User: Which surface does this nanobody cover on its target, a SnoaL-like domain-containing protein from Pseudomonadota?

Target: MSETVLSLYYDAFNRGDATAMLDLLTDDVVHEPSQGEPRHGKAAFAAFLDHMNRCYRERVIDPVFLTSADGARAAAEFHLEGEYLQTDNDLPPANGQRYRLRVGAFFEIVDGRIARVSNHYNLADWLRQVSGAA

Starting binder: EVQLVESGGGVVQPGGSLRLSCAASGFTISDNPMYWYRQAAGIERELIASIFTNGSTWYVKSVKGRFTISRDNSENTMYLQMNSLRAEDTGLYYCATYEVLNRFLPSKEHWGQGTLVTVSS

Reply: It covers a helical face around target residues A18 to D23 and K42 to M52, while CDR3 reaches toward E58, W126 and the loop from D88 to L91. Numbering is sequential along each chain, not an antibody scheme. Every structure and outcome here reflects a computed view of the interface, not a laboratory measurement. Each trial is compared with the template, the best design so far.

User: Binder V100 rests against target A47 and H51. Is V100T affinity-enhancing, affinity-reducing or affinity-neutral?

Reply: Affinity-neutral, as predicted, so the template stays. Threonine keeps the H51 contact and loses A47. Its similar branched shape probably makes it an adequate substitute.

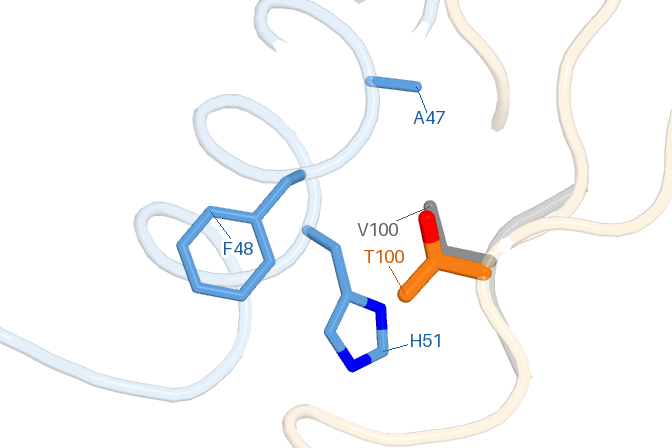
V100T beside target A47, F48 and H51, with the old side chain gray, the new one orange and target residues blue. Dashes in these pictures mark polar contacts in a single prediction; a bond that most other predictions lack is treated as absent in the text.

User: Binder P106 lies against target E37. Does P106R make a better or worse binder?

Reply: A worse one in the prediction, and it is dropped. No reliable bound arrangement emerges to explain why, though proline's rigidity may help shape CDR3.

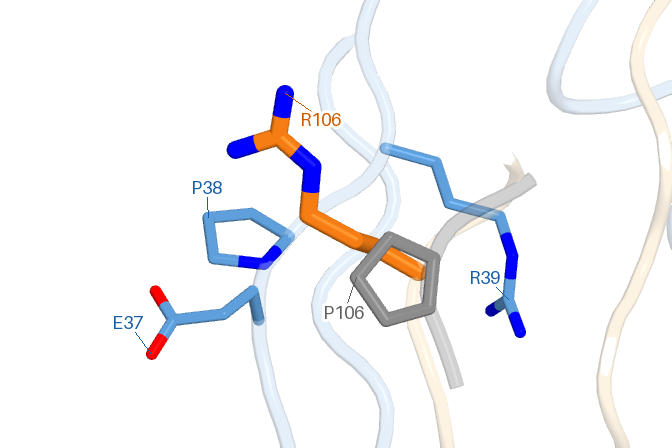
P106R with target E37, P38 and R39.

User: N32, in the binder's CDR1, has no stable target contact. How does binding shift with N32Q?

Reply: Predicted binding shifts upward, and N32Q enters the template. Glutamine makes no lasting contact either, and binder P33 loses touch with target A47, so the contacts don't explain the gain.

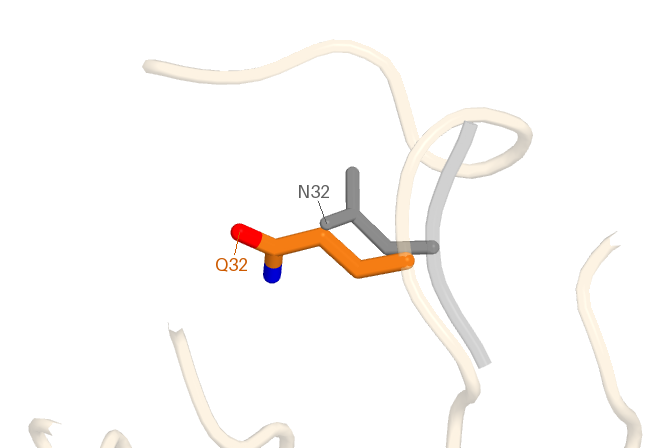
N32Q, with no target residue near enough to draw.

User: Binder N102 hydrogen-bonds to target D90 and touches L91. Is N102I tighter or looser?

Reply: Much looser, by prediction, so the template stands. The binder cannot be placed with confidence. A branched hydrocarbon may be a poor match for this acidic loop.

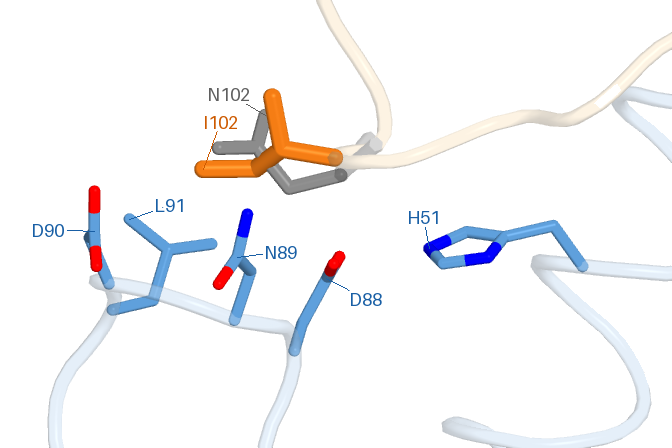
N102I with target H51, D88, N89, D90 and L91.

User: Binder T53 hydrogen-bonds to target D50 through side chain and backbone. Binder R103 lies against target M52, Y56, L91 and W126, salt-bridges E58, and makes backbone hydrogen bonds to R39 and D88. Is T53R+R103A likely to reinforce the interaction?

Reply: No, it is predicted to undermine it, and neither mutation is kept. R53 salt-bridges target D50, bonds to its backbone and touches R54, while A103 retains only M52 and D88. Emptying the space R103 fills plausibly outweighs the new contacts, but the effects aren't separated.

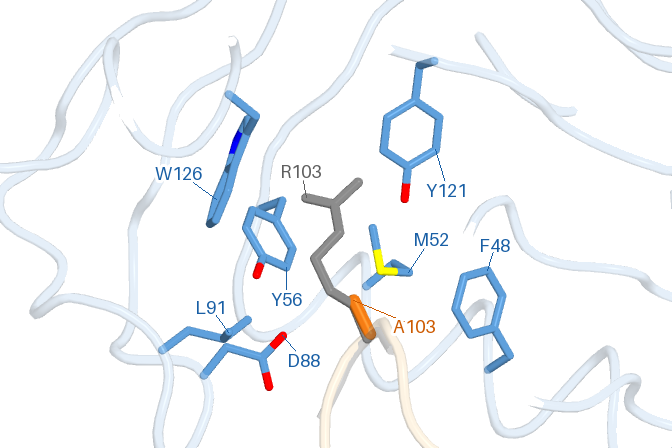
R103A with target F48, M52, Y56, L91 and W126.

User: Next to R103, binder F104 contacts target L91, L123 and W126. Does binding get better or worse with R103W+F104Y?

Reply: Far worse, the prediction says, leaving the template unchanged. There is no trustworthy pose. Tryptophan gives up the charge facing target E58, and tyrosine brings a hydroxyl to a hydrophobic patch; either could hurt.

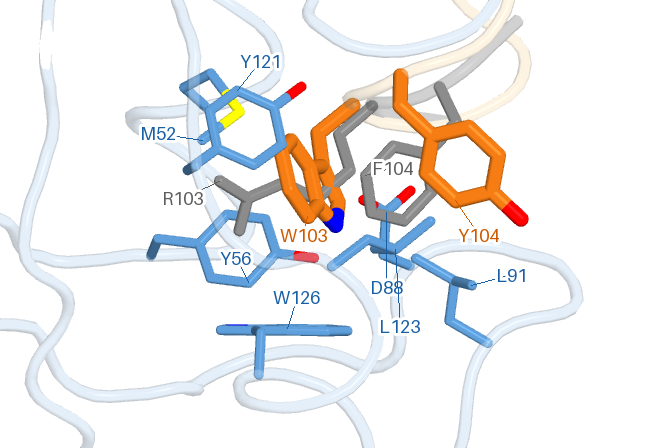
R103W+F104Y with target M52, Y56, L91, L123 and W126.

User: Binder W58, in CDR2, covers target T19, L22 and K42 and hydrogen-bonds to D23. How would you categorise W58Y?

Reply: As affinity-reducing in the model, so W58 stays. Tyrosine keeps those partners and adds a hydrogen bond to K42. Binder P33 and F104 gain contacts, but T57 loses its backbone bond to target T19. The larger indole may seat CDR2 better.

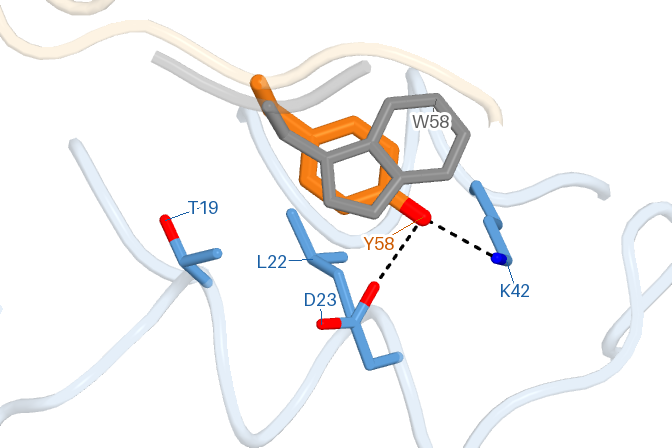
W58Y with target T19, L22, D23 and K42.

User: Binder F52 sits on target A18, L22 and A46. Does F52S give a better or worse binder?

Reply: A worse one, as modelled, and it is set aside. Serine only grazes target D50. Despite contacts gained elsewhere, binder T57 loses its bond to target T19, and binder W58 loses target K42. The phenyl ring probably fills a hydrophobic patch and supports its neighbours.

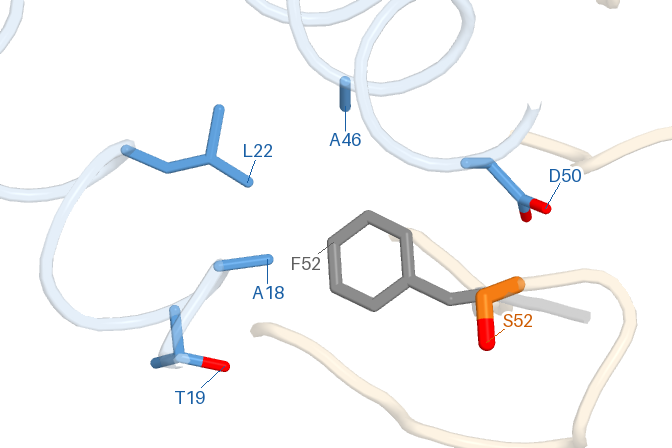
F52S with target A18, T19, L22, A46 and D50.

User: The backbones of binder T57 and L105 hydrogen-bond to target T19 and R39, respectively. Does T57H+L105E shift binding?

Reply: No shift is predicted, and the template stays. Both bonds persist, presumably because they don't require particular side chains.

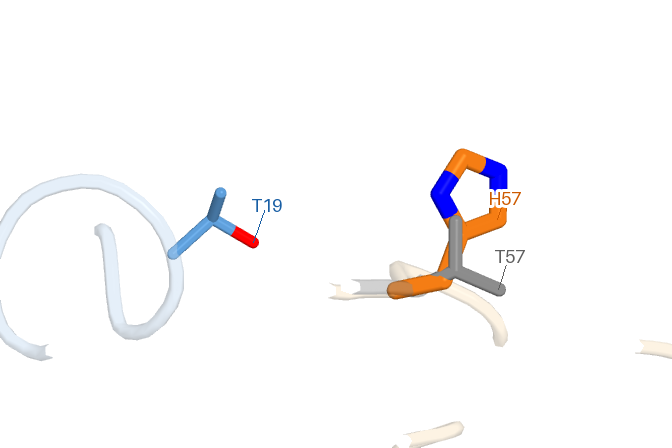
T57H with target T19.

User: Returning to binder F52, on target A18, L22 and A46, is F52R tighter or looser?

Reply: It is predicted to be far looser and is discarded. No dependable pose emerges. Arginine has bulk, but its charge is probably costly to bury against alanine and leucine.

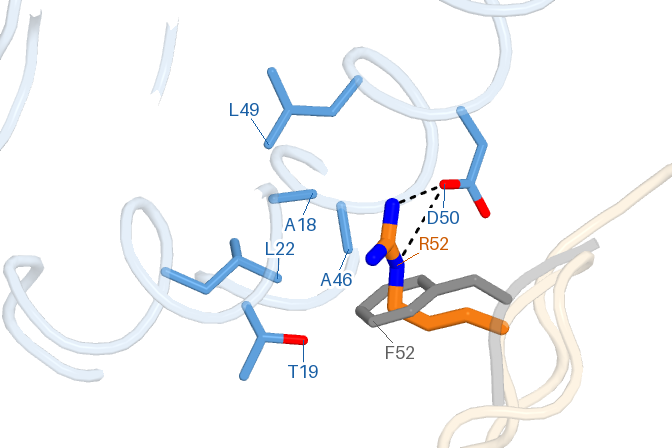
F52R with target A18, L22, A46, L49 and D50.

User: Binder P33 touches target D50, while binder N102 bonds to target D90 and contacts L91. Would P33S+N102H reinforce the interaction?

Reply: Yes, reinforcement is predicted, and both join the template. S33 still touches D50; H102 rests against target D88 and L91 without the D90 bond. Binder F52 trades target L22 for D50, and binder T53 and F104 gain target R54 and Y121, respectively. The loops may settle differently, through either mutation.

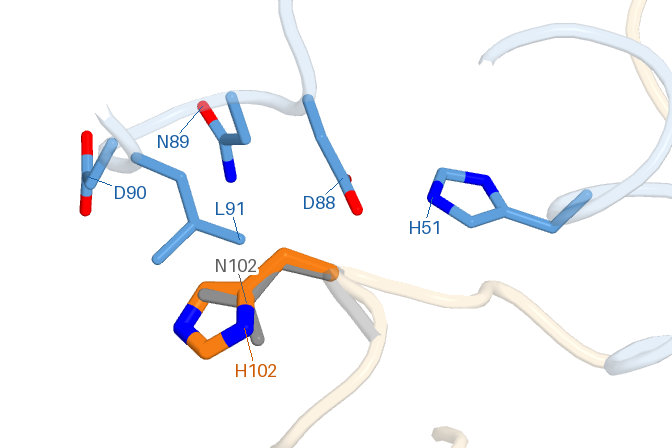
N102H with target H51, D88, N89, D90 and L91.

User: Binder F52 now contacts target A18, A46 and D50, and binder T57 retains its backbone bond to target T19. Is binding better or worse with F52V+T57Y?

Reply: Far worse in the prediction, so neither carries forward. The binder's placement is uncertain. Losing the F52 ring would fit the earlier trials, though Y57 may contribute.

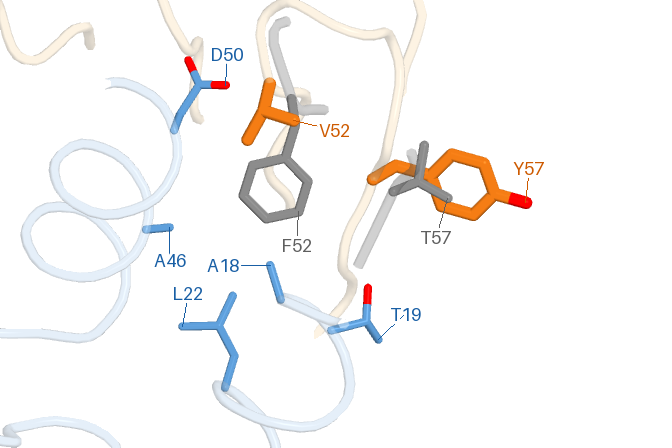
F52V+T57Y with target A18, T19, L22, A46 and D50.

User: Binder H102 contacts target D88 and L91, and binder S107 just brushes target R39. Which category fits H102N+S107P?

Reply: Strongly affinity-enhancing, as computed, and this becomes the template. N102 regains the D90 bond and keeps L91, while P107 lightly touches target R39 and A44. Binder F104 loses target Y121. Proline may stiffen CDR3 and the restored bond may help, but their shares are unknown.

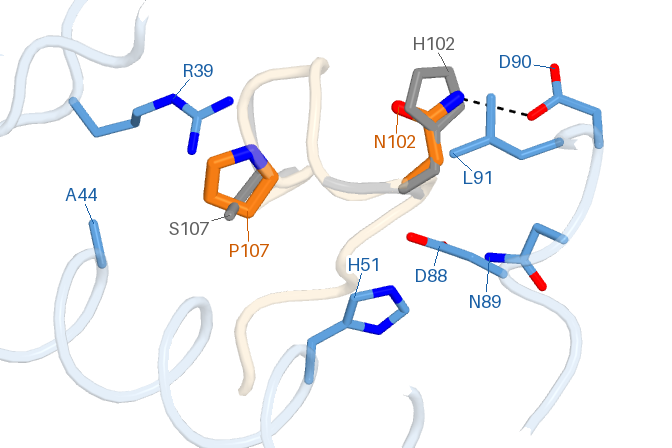
H102N+S107P with target R39, A44, D88, D90 and L91.

User: Binder W58 meets target T19, L22, D23 and K42. Binder F104 meets target L91, L123 and W126, with a backbone bond to R39. Does W58I+F104Y make a better or worse binder?

Reply: A much worse one, by prediction, and the template holds. No convincing pose emerges. Isoleucine lacks tryptophan's flat surface and hydrogen-bond donor, which may matter, but F104Y could also be responsible.

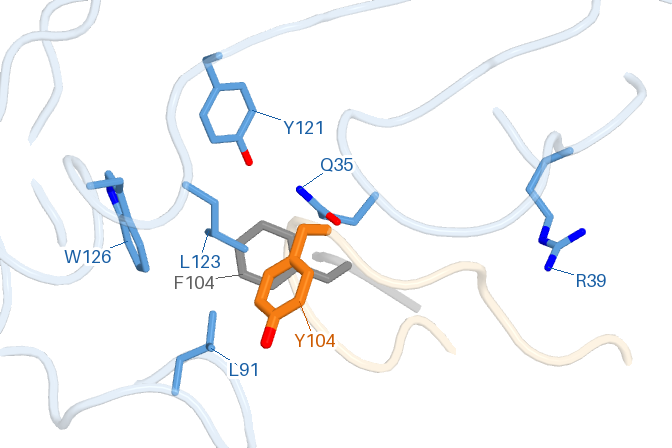
F104Y with target R39, L91, Y121, L123 and W126.

User: Binder S33 touches target D50, and the backbone of binder T57 bonds to target T19. How does S33T+T57N shift binding?

Reply: Modelled binding stays level, so neither is adopted. Both contacts survive, although binder Y35 and Y98 lose target A46 and A47, respectively. These small polar replacements seem easy to accommodate.

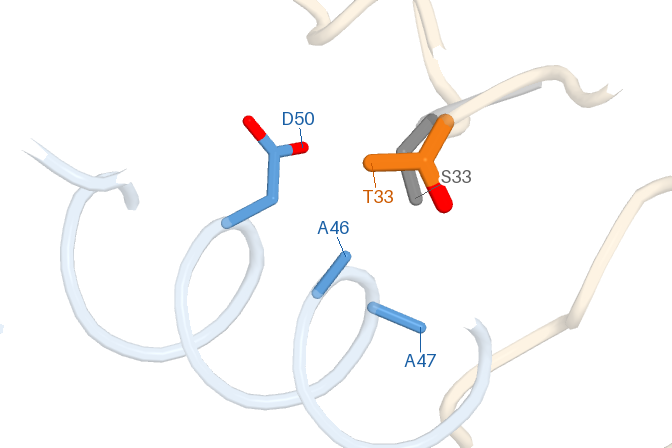
S33T with target A46, A47 and D50.

User: Binder S56 skims target T19, and binder F104 lies on target L91, L123 and W126 while bonding to R39. Is S56G+F104L tighter or looser?

Reply: Neither; predicted affinity about matches the template, which stays. G56 has no persistent contact, and L104 keeps only L91 and L123. Binder F52 loses target A46 and D50, and binder R103 loses its salt bridge to target E58. Leucine may supply enough hydrophobic surface, though the contacts don't explain why these losses cost so little.

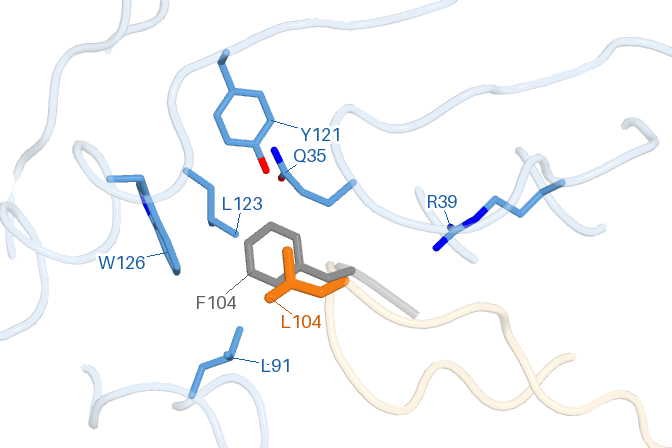
F104L with target R39, L91, Y121, L123 and W126.

User: Binder Q32 has no stable partner, and binder P107 grazes target R39 and A44. Is Q32R+P107D likely to reinforce binding?

Reply: No, it is expected to weaken binding greatly, and the template is retained. D107 salt-bridges R39 and R32 brushes target D50, while contacts around D50 and R54 rearrange. The new bridge may not repay the loss of proline's rigidity, or R32 may disturb its neighbours.

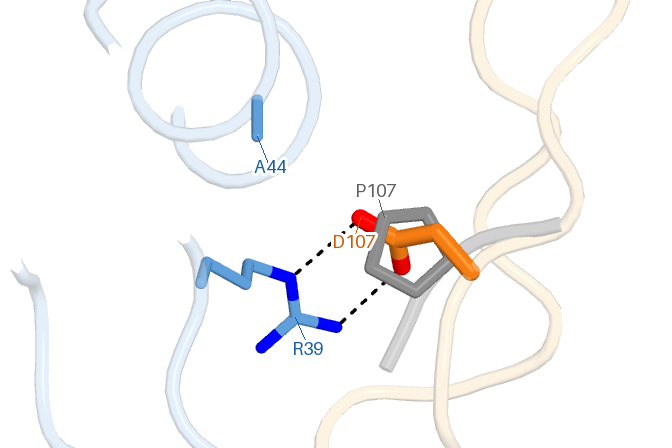
P107D with target R39 and A44.

User: Binder V100 touches target A47 and H51. Binder R103 sits among target M52, Y56, L91 and W126, bonding to E58 and D88. Does binding improve or worsen with V100L+R103K?

Reply: It is predicted to worsen greatly, and neither mutation is kept. L100 adds target F48. K103 keeps the packing partners and makes backbone bonds to target R39 and D88, but lacks the E58 bridge. That bridge also disappears with S56G+F104L at no clear cost, so arginine's shape or crowding by L100 may matter more.

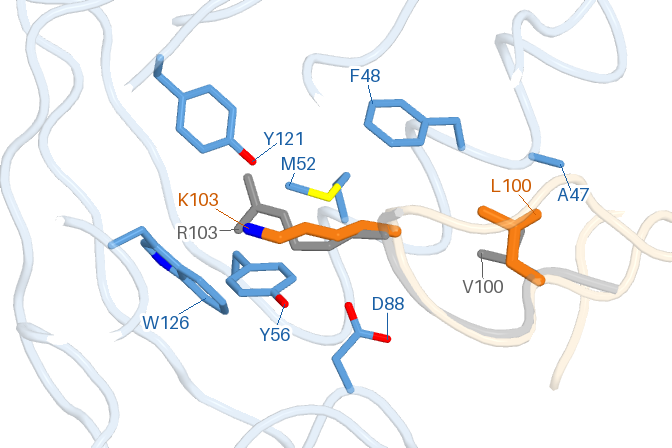
V100L+R103K with target A47, F48, M52, Y56, D88 and W126.

User: Which design ranks best overall, and what does this target want?

Reply: The best carries N32Q+P33S+S107P and is predicted to bind far better than the start, with a confidently modelled interface.

Its sequence: EVQLVESGGGVVQPGGSLRLSCAASGFTISDQSMYWYRQAAGIERELIASIFTNGSTWYVKSVKGRFTISRDNSENTMYLQMNSLRAEDTGLYYCATYEVLNRFLPPKEHWGQGTLVTVSS

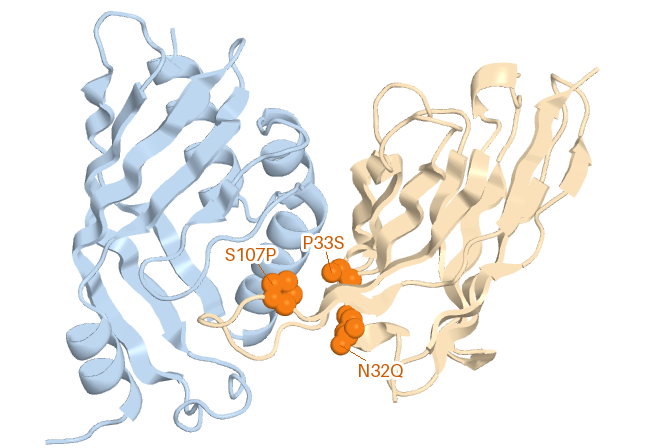
The whole final complex, with the target pale blue, the binder pale orange and side chains that differ from the start as orange spheres.

On the helical face, the predictions favor large aromatics: binder F52 over target A18, L22 and A46, and binder W58 over target T19, L22 and K42, with a hydrogen bond to D23. Binder T53 bonds to target D50. Binder Y35, Y37, L47 and Y98 surround target A43, though no trial varies them.

In CDR3, they favor asparagine at 102 facing target D90, arginine at 103 reaching past target M52, Y56 and W126 toward E58, and a hydrophobic side chain at 104, phenylalanine or leucine. They also favor P106 and, in CDR1, Q32. The evidence for binder S33, T53, R103, F104 and P107 comes only from paired mutations. Binder positions 56, 57 and 105 tolerate some variation, and 100 accepts threonine.

The predictions argue against shrinking or charging binder F52, shrinking W58, placing isoleucine at 102, or replacing R103 or the CDR3 prolines. They generally favor preserving aromatic fit and loop shape over trading either for an extra hydrogen bond or salt bridge.